# Nanobody design review: an XRE family transcriptional regulator from Corynebacterium

Target sequence: MTVNEKRGGDSVSYAVKVKREQMNELRRLTRKNETEMAKTIGVSRGTYRRAMEGENVSAAFIAGASLGFQVPFDSLFYTVETATKQAA

Starting nanobody (numbered sequentially, not by an antibody scheme): QVQLQESGGGLVQPGGSLRLSCAASGDISSFFFVGWYRQAPGHQRELVAVKIAGVNTQYTESVKGRFTISRDNARKMVYLQMNSLKPEDTAVYYCNALSSRNAFSEDDFYQYWGQGTQVTVSS

The two are predicted to dock like this:
Amino acid sequence: MTVNEKRGGDSVSYAVKVKREQMNELRRLTRKNETEMAKTIGVSRGTYRRAMEGENVSAAFIAGASLGFQVPFDSLFYTVETATKQAA
Amino acid sequence: QVQLQESGGGLVQPGGSLRLSCAASGDISSFFFVGWYRQAPGHQRELVAVKIAGVNTQYTESVKGRFTISRDNARKMVYLQMNSLKPEDTAVYYCNALSSRNAFSEDDFYQYWGQGTQVTVSS
Repeated sequence: MTVNEKRGGDSVSYAVKVKREQMNELRRLTRKNETEMAKTIGVSRGTYRRAMEGENVSAAFIAGASLGFQVPFDSLFYTVETATKQAA
Repeated sequence: QVQLQESGGGLVQPGGSLRLSCAASGDISSFFFVGWYRQAPGHQRELVAVKIAGVNTQYTESVKGRFTISRDNARKMVYLQMNSLKPEDTAVYYCNALSSRNAFSEDDFYQYWGQGTQVTVSS
């Protein structure tokens, strides 16, 4: 039983997602299109679109948004506890 | 609950200046956006100025160089200094603030609006 072997019998994973309404408002207020938003964050437009569709985001995405827009984490992102991840 | 109240509107001649104030009833240090919108009769409400997290400031093009947004968290105030006013600046001006504070849910987008203050620029 290692990290994927669980502490106390369960595995807990965390993921970070974009707050979509807040990100859309930021885009509107800065007068950017999706390509410009992605460039500011430092990701591909495809990566940006997948994040806006609910895909988990990377640490690089979070850092790029924080640096590029100078906003705190909890203004644009939220943490979810994913379902217990087990070797399927 | 935060309430916003604007003041400082009025009648002014072209080329004049006004300073709008927006008083908040609660702590505004948590707002990541504060802004001013305006609405002229028969038009949609439009963004005038926004201050993002205290450092990133955006203005609609027609007011750049003439208007300045600022905030004073200690006094719970947001300001719009309007210089070189033109008849096309005539509108009701609304204070706006956005808060999003919950690190564990996206369902926490809170938007606050004032009641509006009339600005009239006329000879």

All structures and binding outcomes described here were computed, and none was measured.

## 1. F32I+I52V+A103Q

Binder Phe32 (CDR1) rested on target Gln22 and Ser75, Ile52 (CDR2) met target Leu26, and Ala103 (CDR3) shared a backbone hydrogen bond with target Thr79. The mutant was predicted to bind about as strongly as the starting design, which remained the incumbent. Ile32 reached only Ser75, Val52 kept Leu26, and Gln103 added target Asp74 to its backbone bond, while binder Leu98 left target Glu25. Small gains and losses may have cancelled.

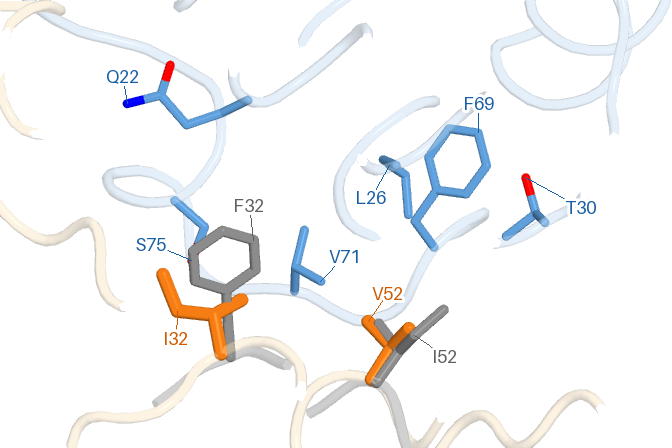
F32I+I52V near target Gln22, Leu26 and Ser75, with old side chains gray, new ones orange and target residues blue. These views use one predicted model apiece and draw its polar contacts as dashes; a bond that most other predictions lack is treated as absent in the text.

## 2. F32L

Binder Phe32, against target Gln22 and Ser75, was replaced alone. Engagement with the target likely remained steady, and the incumbent stayed. Leu32 touched target Gln22 and Val71, binder Ser100 gained a hydrogen bond to the target's Ser75 backbone, and binder Leu98 again left target Glu25. The aromatic ring appeared dispensable.

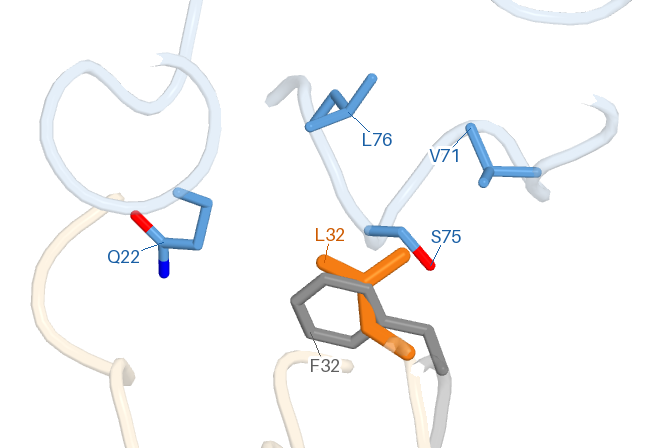
F32L beside target Gln22, Val71, Ser75 and Leu76.

## 3. F33L+V50I+S100D

Binder Phe33 covered target Glu25, Leu26 and Leu29, and binder Val50 also met Leu29. Binder Ser100 hydrogen-bonded to target Lys19 and Gln22. Relative to the incumbent, the substitutions sharply lowered predicted affinity and were dropped. No reliable complex emerged. Aspartate at 100 may have been repelled by nearby target Asp74, but its effect was not isolated.

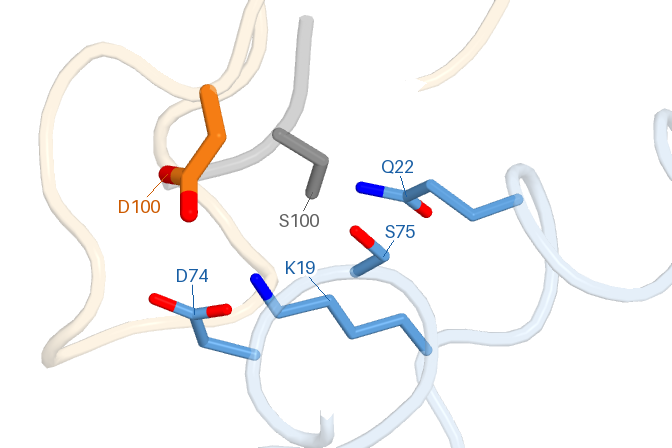
S100D overlaid on the incumbent's pose, with target Lys19, Gln22, Asp74 and Ser75.

## 4. F33Y+A103R+F104Y

Binder Phe33 lay on the target helix bearing Glu25, Leu26 and Leu29, while binder Ala103 and Phe104 met target Thr79 through backbone and side chain respectively. The mutant was predicted to bind more strongly and became the incumbent.

Tyr33 hydrogen-bonded to Glu25 and kept Leu29. Arg103 retained the backbone bond and formed a salt bridge with target Asp74, whereas Tyr104 only grazed the target. Binder Phe32 gained target Leu26 and Leu76, and binder Ser100 bonded to the target's Ser75 backbone. Giving two target carboxylates polar partners probably helped, though no single substitution could be credited.

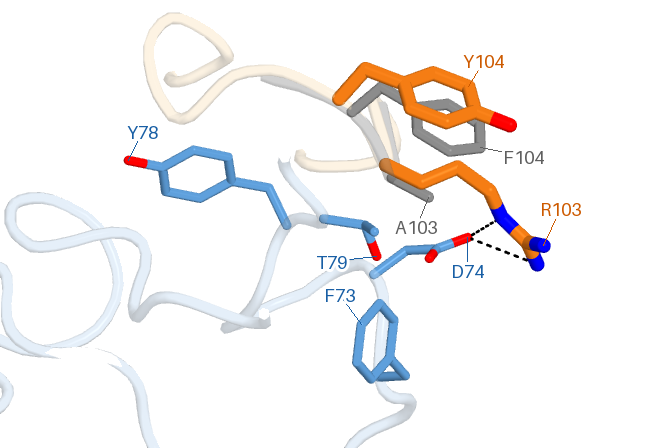
A103R+F104Y with target Asp74, Tyr78 and Thr79.

## 5. Q58E+Y104P

Binder Gln58 only brushed target Leu29, as Tyr104 did target Tyr78 and Thr79. Engagement likely faded severely, and the mutant was set aside. It could not be placed reliably on the target. Proline restricts the backbone and may have distorted the neighbouring bond from binder Arg103 to target Thr79, although Glu58 could also have contributed.

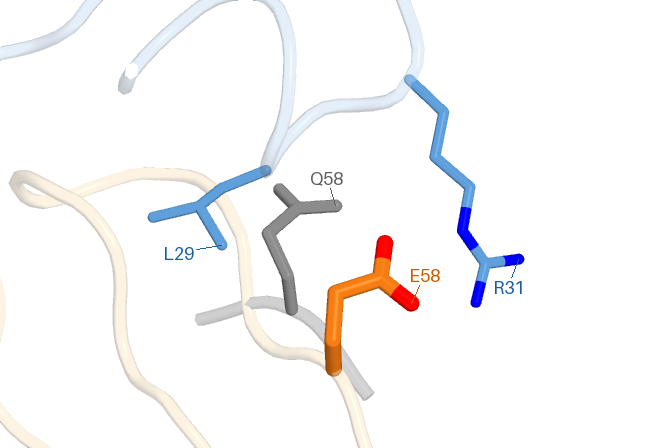
Q58E near target Leu29 and Arg31.

## 6. Y33D+N56H+Y104D

Binder Tyr33 engaged target Glu25 and Leu29. Asn56 skimmed target Phe69 and Gln70, and Tyr104 skimmed target Tyr78 and Thr79. Predicted affinity fell far below that of the incumbent, which was retained. With no dependable binding geometry, the cause stayed uncertain, but Asp33 would have removed a ring from Leu29 and placed a negative charge beside Glu25.

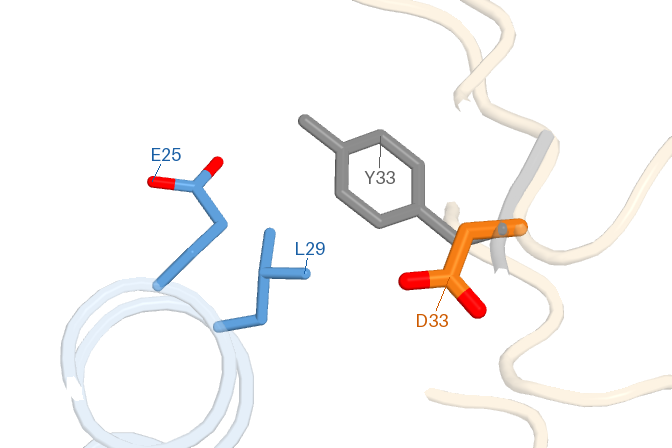
Y33D overlaid on the incumbent's pose, with target Glu25 and Leu29.

## 7. F32G+A53W+Y104T

Binder Phe32 sat among target Gln22, Leu26, Val71, Ser75 and Leu76. Ala53 touched target Val71, and Tyr104 grazed target Tyr78 and Thr79. The mutant was modelled as binding less strongly than the incumbent and was not kept. Trp53 spread over target Val71, Pro72 and Ser75, and Thr104 stayed peripheral. Gly32 made no lasting contact, and binder Tyr33 and Ser100 lost hydrogen bonds to target Glu25 and Ser75 respectively. The tryptophan's added surface may not have made up for emptying position 32.

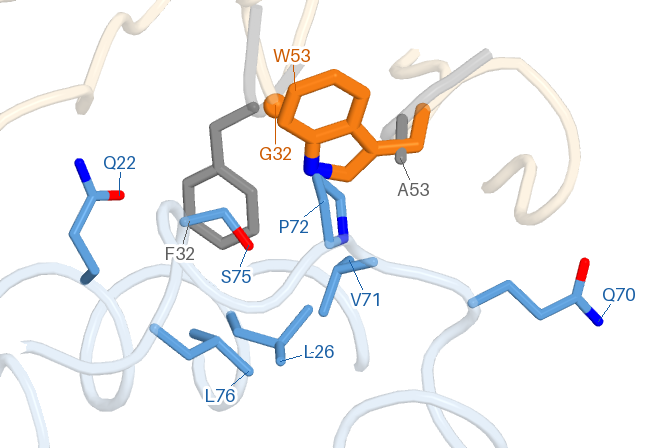
F32G+A53W with target Gln22, Leu26, Val71, Pro72, Ser75 and Leu76.

## 8. E106W

Binder Glu106 lay against target Lys19 and Tyr78 and formed a salt bridge with target Arg20. The mutant's engagement likely weakened greatly, so glutamate stayed. No trustworthy pose was found. Tryptophan could not supply the charge pairing, and its bulk was probably hard to accommodate.

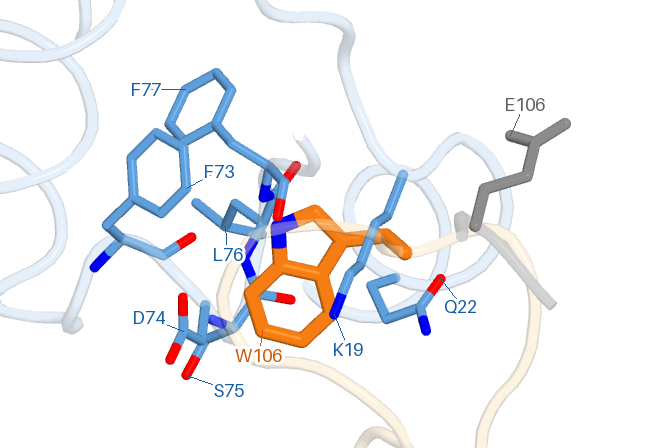
E106W overlaid on the incumbent's pose, with target Lys19, Gln22 and Phe73 through Phe77.

## 9. V55G+N56E

In the binder's CDR2, Val55 leaned on target Gln70, and Asn56 lightly touched target Phe69 and Gln70. The pair raised predicted affinity above the incumbent's and was carried forward.

Gly55 itself made little contact, but its neighbour Gly54 gained a backbone-to-backbone hydrogen bond with target Gln70. Glu56 settled on target Thr30. Glycine's small size and flexibility plausibly let the loop approach the target backbone, and the gain came despite binder Lys64 moving near the like-charged target Arg31.

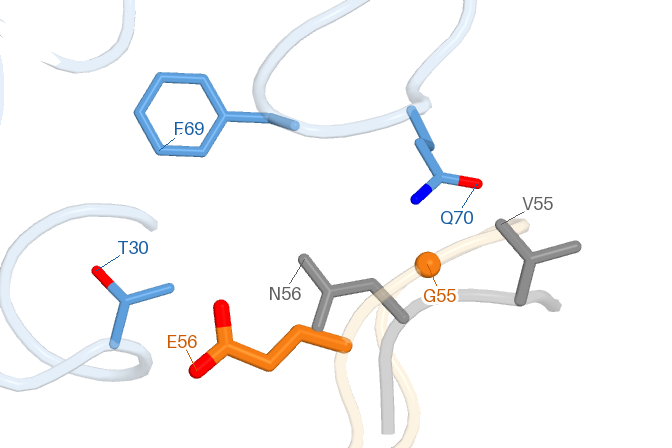
V55G+N56E with target Thr30, Phe69 and Gln70.

## 10. E106V

Binder Glu106 held target Arg20 by both a salt bridge and a hydrogen bond to its backbone, while resting on target Lys19 and Tyr78. The mutant was computed to bind less strongly, leaving the incumbent in place. Val106 kept Lys19 and Tyr78 but lost Arg20, and binder Ser100 lost target Ser75. Together with E106W, this suggested that hydrophobic contact could not replace the carboxylate.

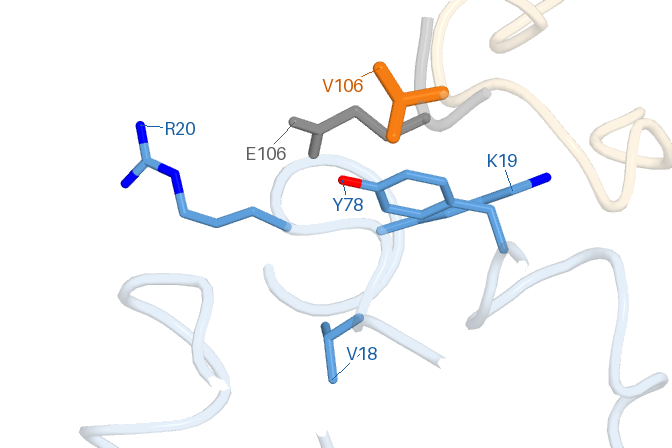
E106V beside target Lys19, Arg20 and Tyr78.

## 11. S100T+R101Q+R103K

Binder Ser100 hydrogen-bonded to target Lys19, Gln22 and Ser75. Arg101 brushed target Lys19 and Asp74, and Arg103 paired with target Asp74 and Thr79. Engagement likely faded, and the substitutions were dropped. Thr100 merely touched Gln22, with none of serine's hydrogen bonds, and Gln101 stayed marginal. Lys103 kept the backbone bond but lost the salt bridge. Even conservative replacements seemed to upset the geometry of this polar network.

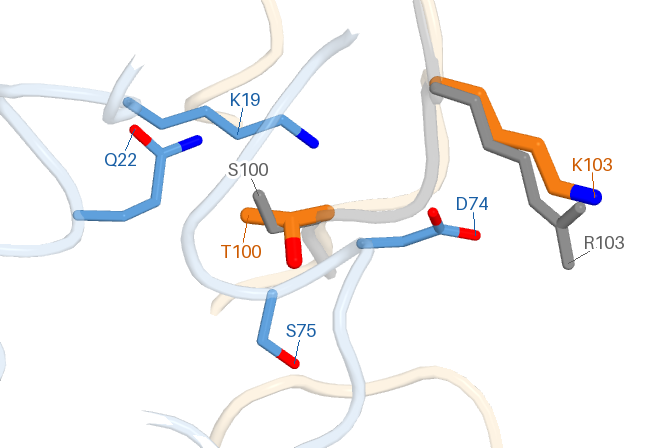
S100T+R103K with target Lys19, Gln22, Asp74 and Ser75.

## 12. E56Y

Binder Glu56 rested on target Thr30. With the incumbent as baseline, tyrosine lowered expected affinity and was not adopted. Tyr56 still touched Thr30, but a backbone hydrogen bond from binder Tyr59 to target Arg31 disappeared, as did binder Lys64's close approach to that arginine. The larger ring may have shifted this edge of the interface, or the negative charge may have been useful near Arg31.

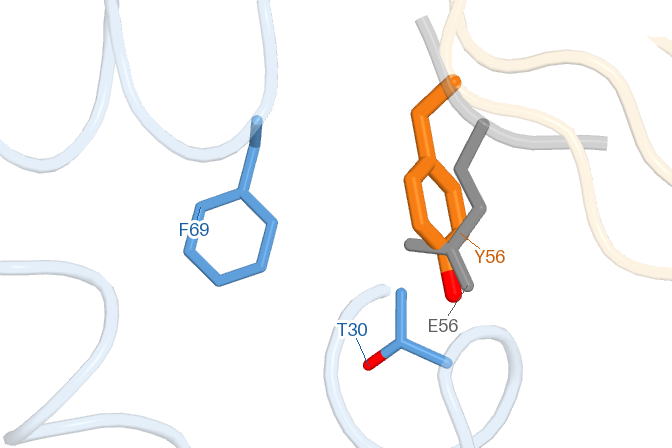
E56Y near target Thr30 and Phe69.

## 13. A53G+F109Y

Binder Ala53 touched target Val71, and Phe109 lay across target Glu21, Gln22 and Glu25. The mutant was predicted to bind less strongly than the incumbent, which stayed. Gly53 scarcely reached Val71 and Tyr109 kept only Gln22, although binder Tyr104 gained contact with target Thr79. Thinner packing at either substituted site could have explained the decline.

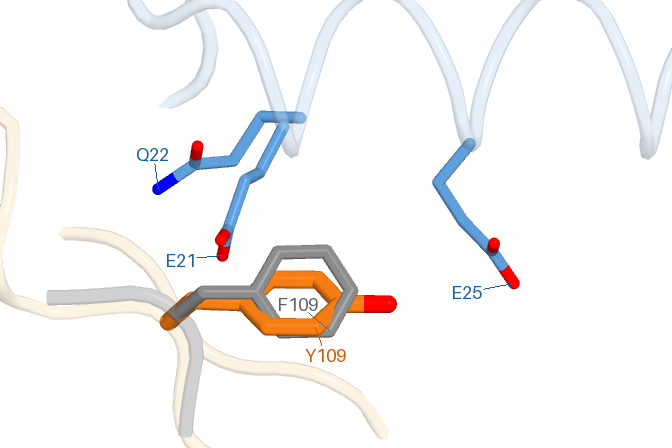
F109Y against target Glu21, Gln22 and Glu25.

## 14. S100K+Y104L

Binder Ser100 bonded to target Lys19, Gln22 and Ser75, while Tyr104 hardly met target Tyr78 and Thr79. Engagement likely fell away steeply, and the mutant was discarded. No convincing complex was obtained. Lysine at 100 probably crowded the site and brought a positive charge next to Lys19, though Leu104 was not tested separately.

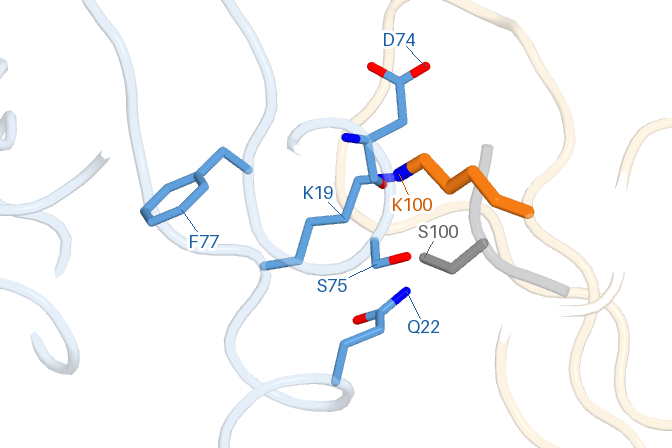
S100K overlaid on the incumbent's pose, with target Lys19, Gln22, Asp74 and Ser75.

## 15. G55L

Binder Gly55 had only glancing contact with target Phe69 and Gln70. Leucine lowered computed affinity relative to the incumbent, so glycine was kept. Leu55 lay against Phe69, but binder Gly54 lost its backbone bond with target Gln70, and binder Ala53 left target Val71. A bulky side chain here apparently cost its neighbours more than it contributed.

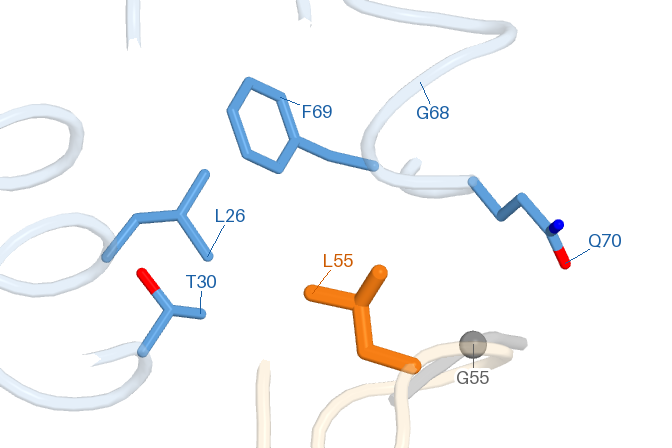
G55L with target Leu26, Thr30, Phe69 and Gln70.

## 16. S105N

Binder Ser105 sat at the fringe of target Lys19 and Tyr78. The mutant was predicted to bind far less strongly than the incumbent and was dropped. Asn105 remained just as marginal, while binder Ser100 lost its packing and hydrogen bond with target Ser75. A change in CDR3 shape was possible, but the contacts did not explain so large a loss.

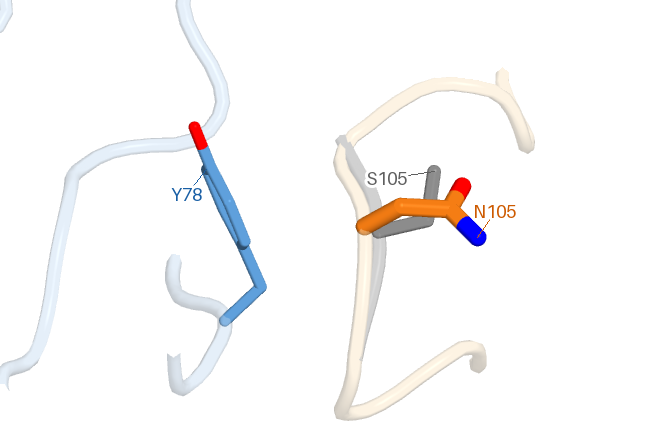
S105N beside target Tyr78.

## 17. S100K+R103W+D108H

Binder Ser100 and Asp108 both engaged target Lys19 and Gln22, with Asp108 forming a salt bridge to the lysine. Binder Arg103 formed another with target Asp74. Engagement likely faded drastically, and the incumbent stood. The mutant had no reliable placement. Removing both charge pairs while putting lysine beside Lys19 plausibly dismantled the CDR3 network.

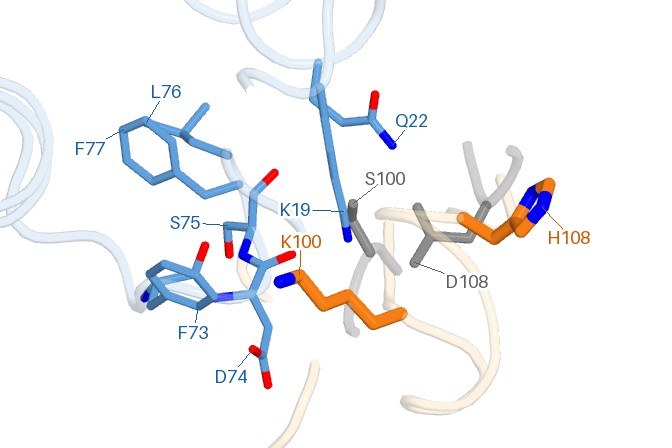
S100K+D108H overlaid on the incumbent's pose, with target Lys19, Gln22, Asp74 and Ser75.

## 18. F32L

Binder Phe32 now contacted target Gln22, Leu26, Val71, Ser75 and Leu76. Against this incumbent, leucine raised predicted affinity and was adopted. Leu32 kept all those partners except Leu26, and binder Ser100 now used its own backbone to bond with the target's Ser75 backbone. The smaller side chain may have let CDR3 seat more snugly. The same substitution had been neutral in mutant 2, so its value evidently depended on the intervening changes.

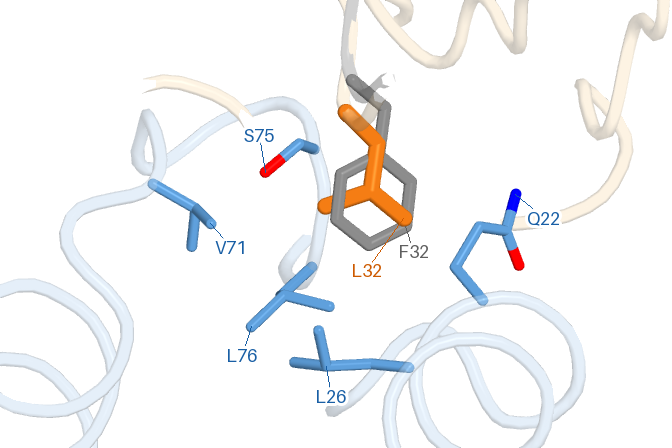
F32L among target Gln22, Leu26, Val71, Ser75 and Leu76.

## The resulting design and the target's preferences

The best design carried F32L+F33Y+V55G+N56E+A103R+F104Y, from mutants 4, 9 and 18. It was predicted to bind far more strongly than the starting nanobody, with a confidently modelled interface.

Final sequence: QVQLQESGGGLVQPGGSLRLSCAASGDISSFLYVGWYRQAPGHQRELVAVKIAGGETQYTESVKGRFTISRDNARKMVYLQMNSLKPEDTAVYYCNALSSRNRYSEDDFYQYWGQGTQVTVSS

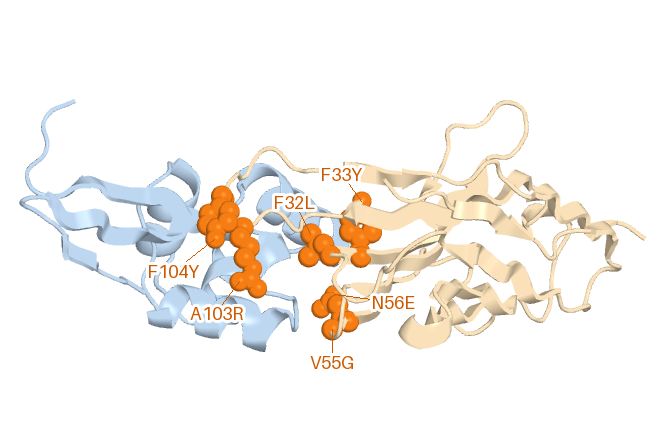
The whole final complex, with the target pale blue, the binder pale orange and side chains that differ from the start as orange spheres.

The predictions favored a precisely fitted polar CDR3. Binder Ser100 bonded to target Lys19, Gln22 and Ser75, while binder Arg103, Glu106 and Asp108 paired with target Asp74, Arg20 and Lys19 respectively. The backbone at binder position 103 also held target Thr79.

Against the target's helices and the adjoining loop, the predictions favored hydrophobic or aromatic binder residues: leucine at 32, tyrosine at 33 with a hydrogen bond to target Glu25, and the original Val50, Ile52, Ala53 and Phe109. Framework Tyr37 added a hydrogen bond to target Arg28. CDR2 fared best with glutamate at 56 and glycine at 55, which seemed to let binder Gly54 reach the target's Gln70 backbone.

Single substitutions argued against a hydrophobic residue at binder position 106, leucine at 55, tyrosine at 56 and asparagine at 105, despite how little that last position touched. With less certainty, because they came in combinations, the predictions also disfavored larger or charged residues at 100, glycine at 32 or 53, aspartate at 33 and proline at 104.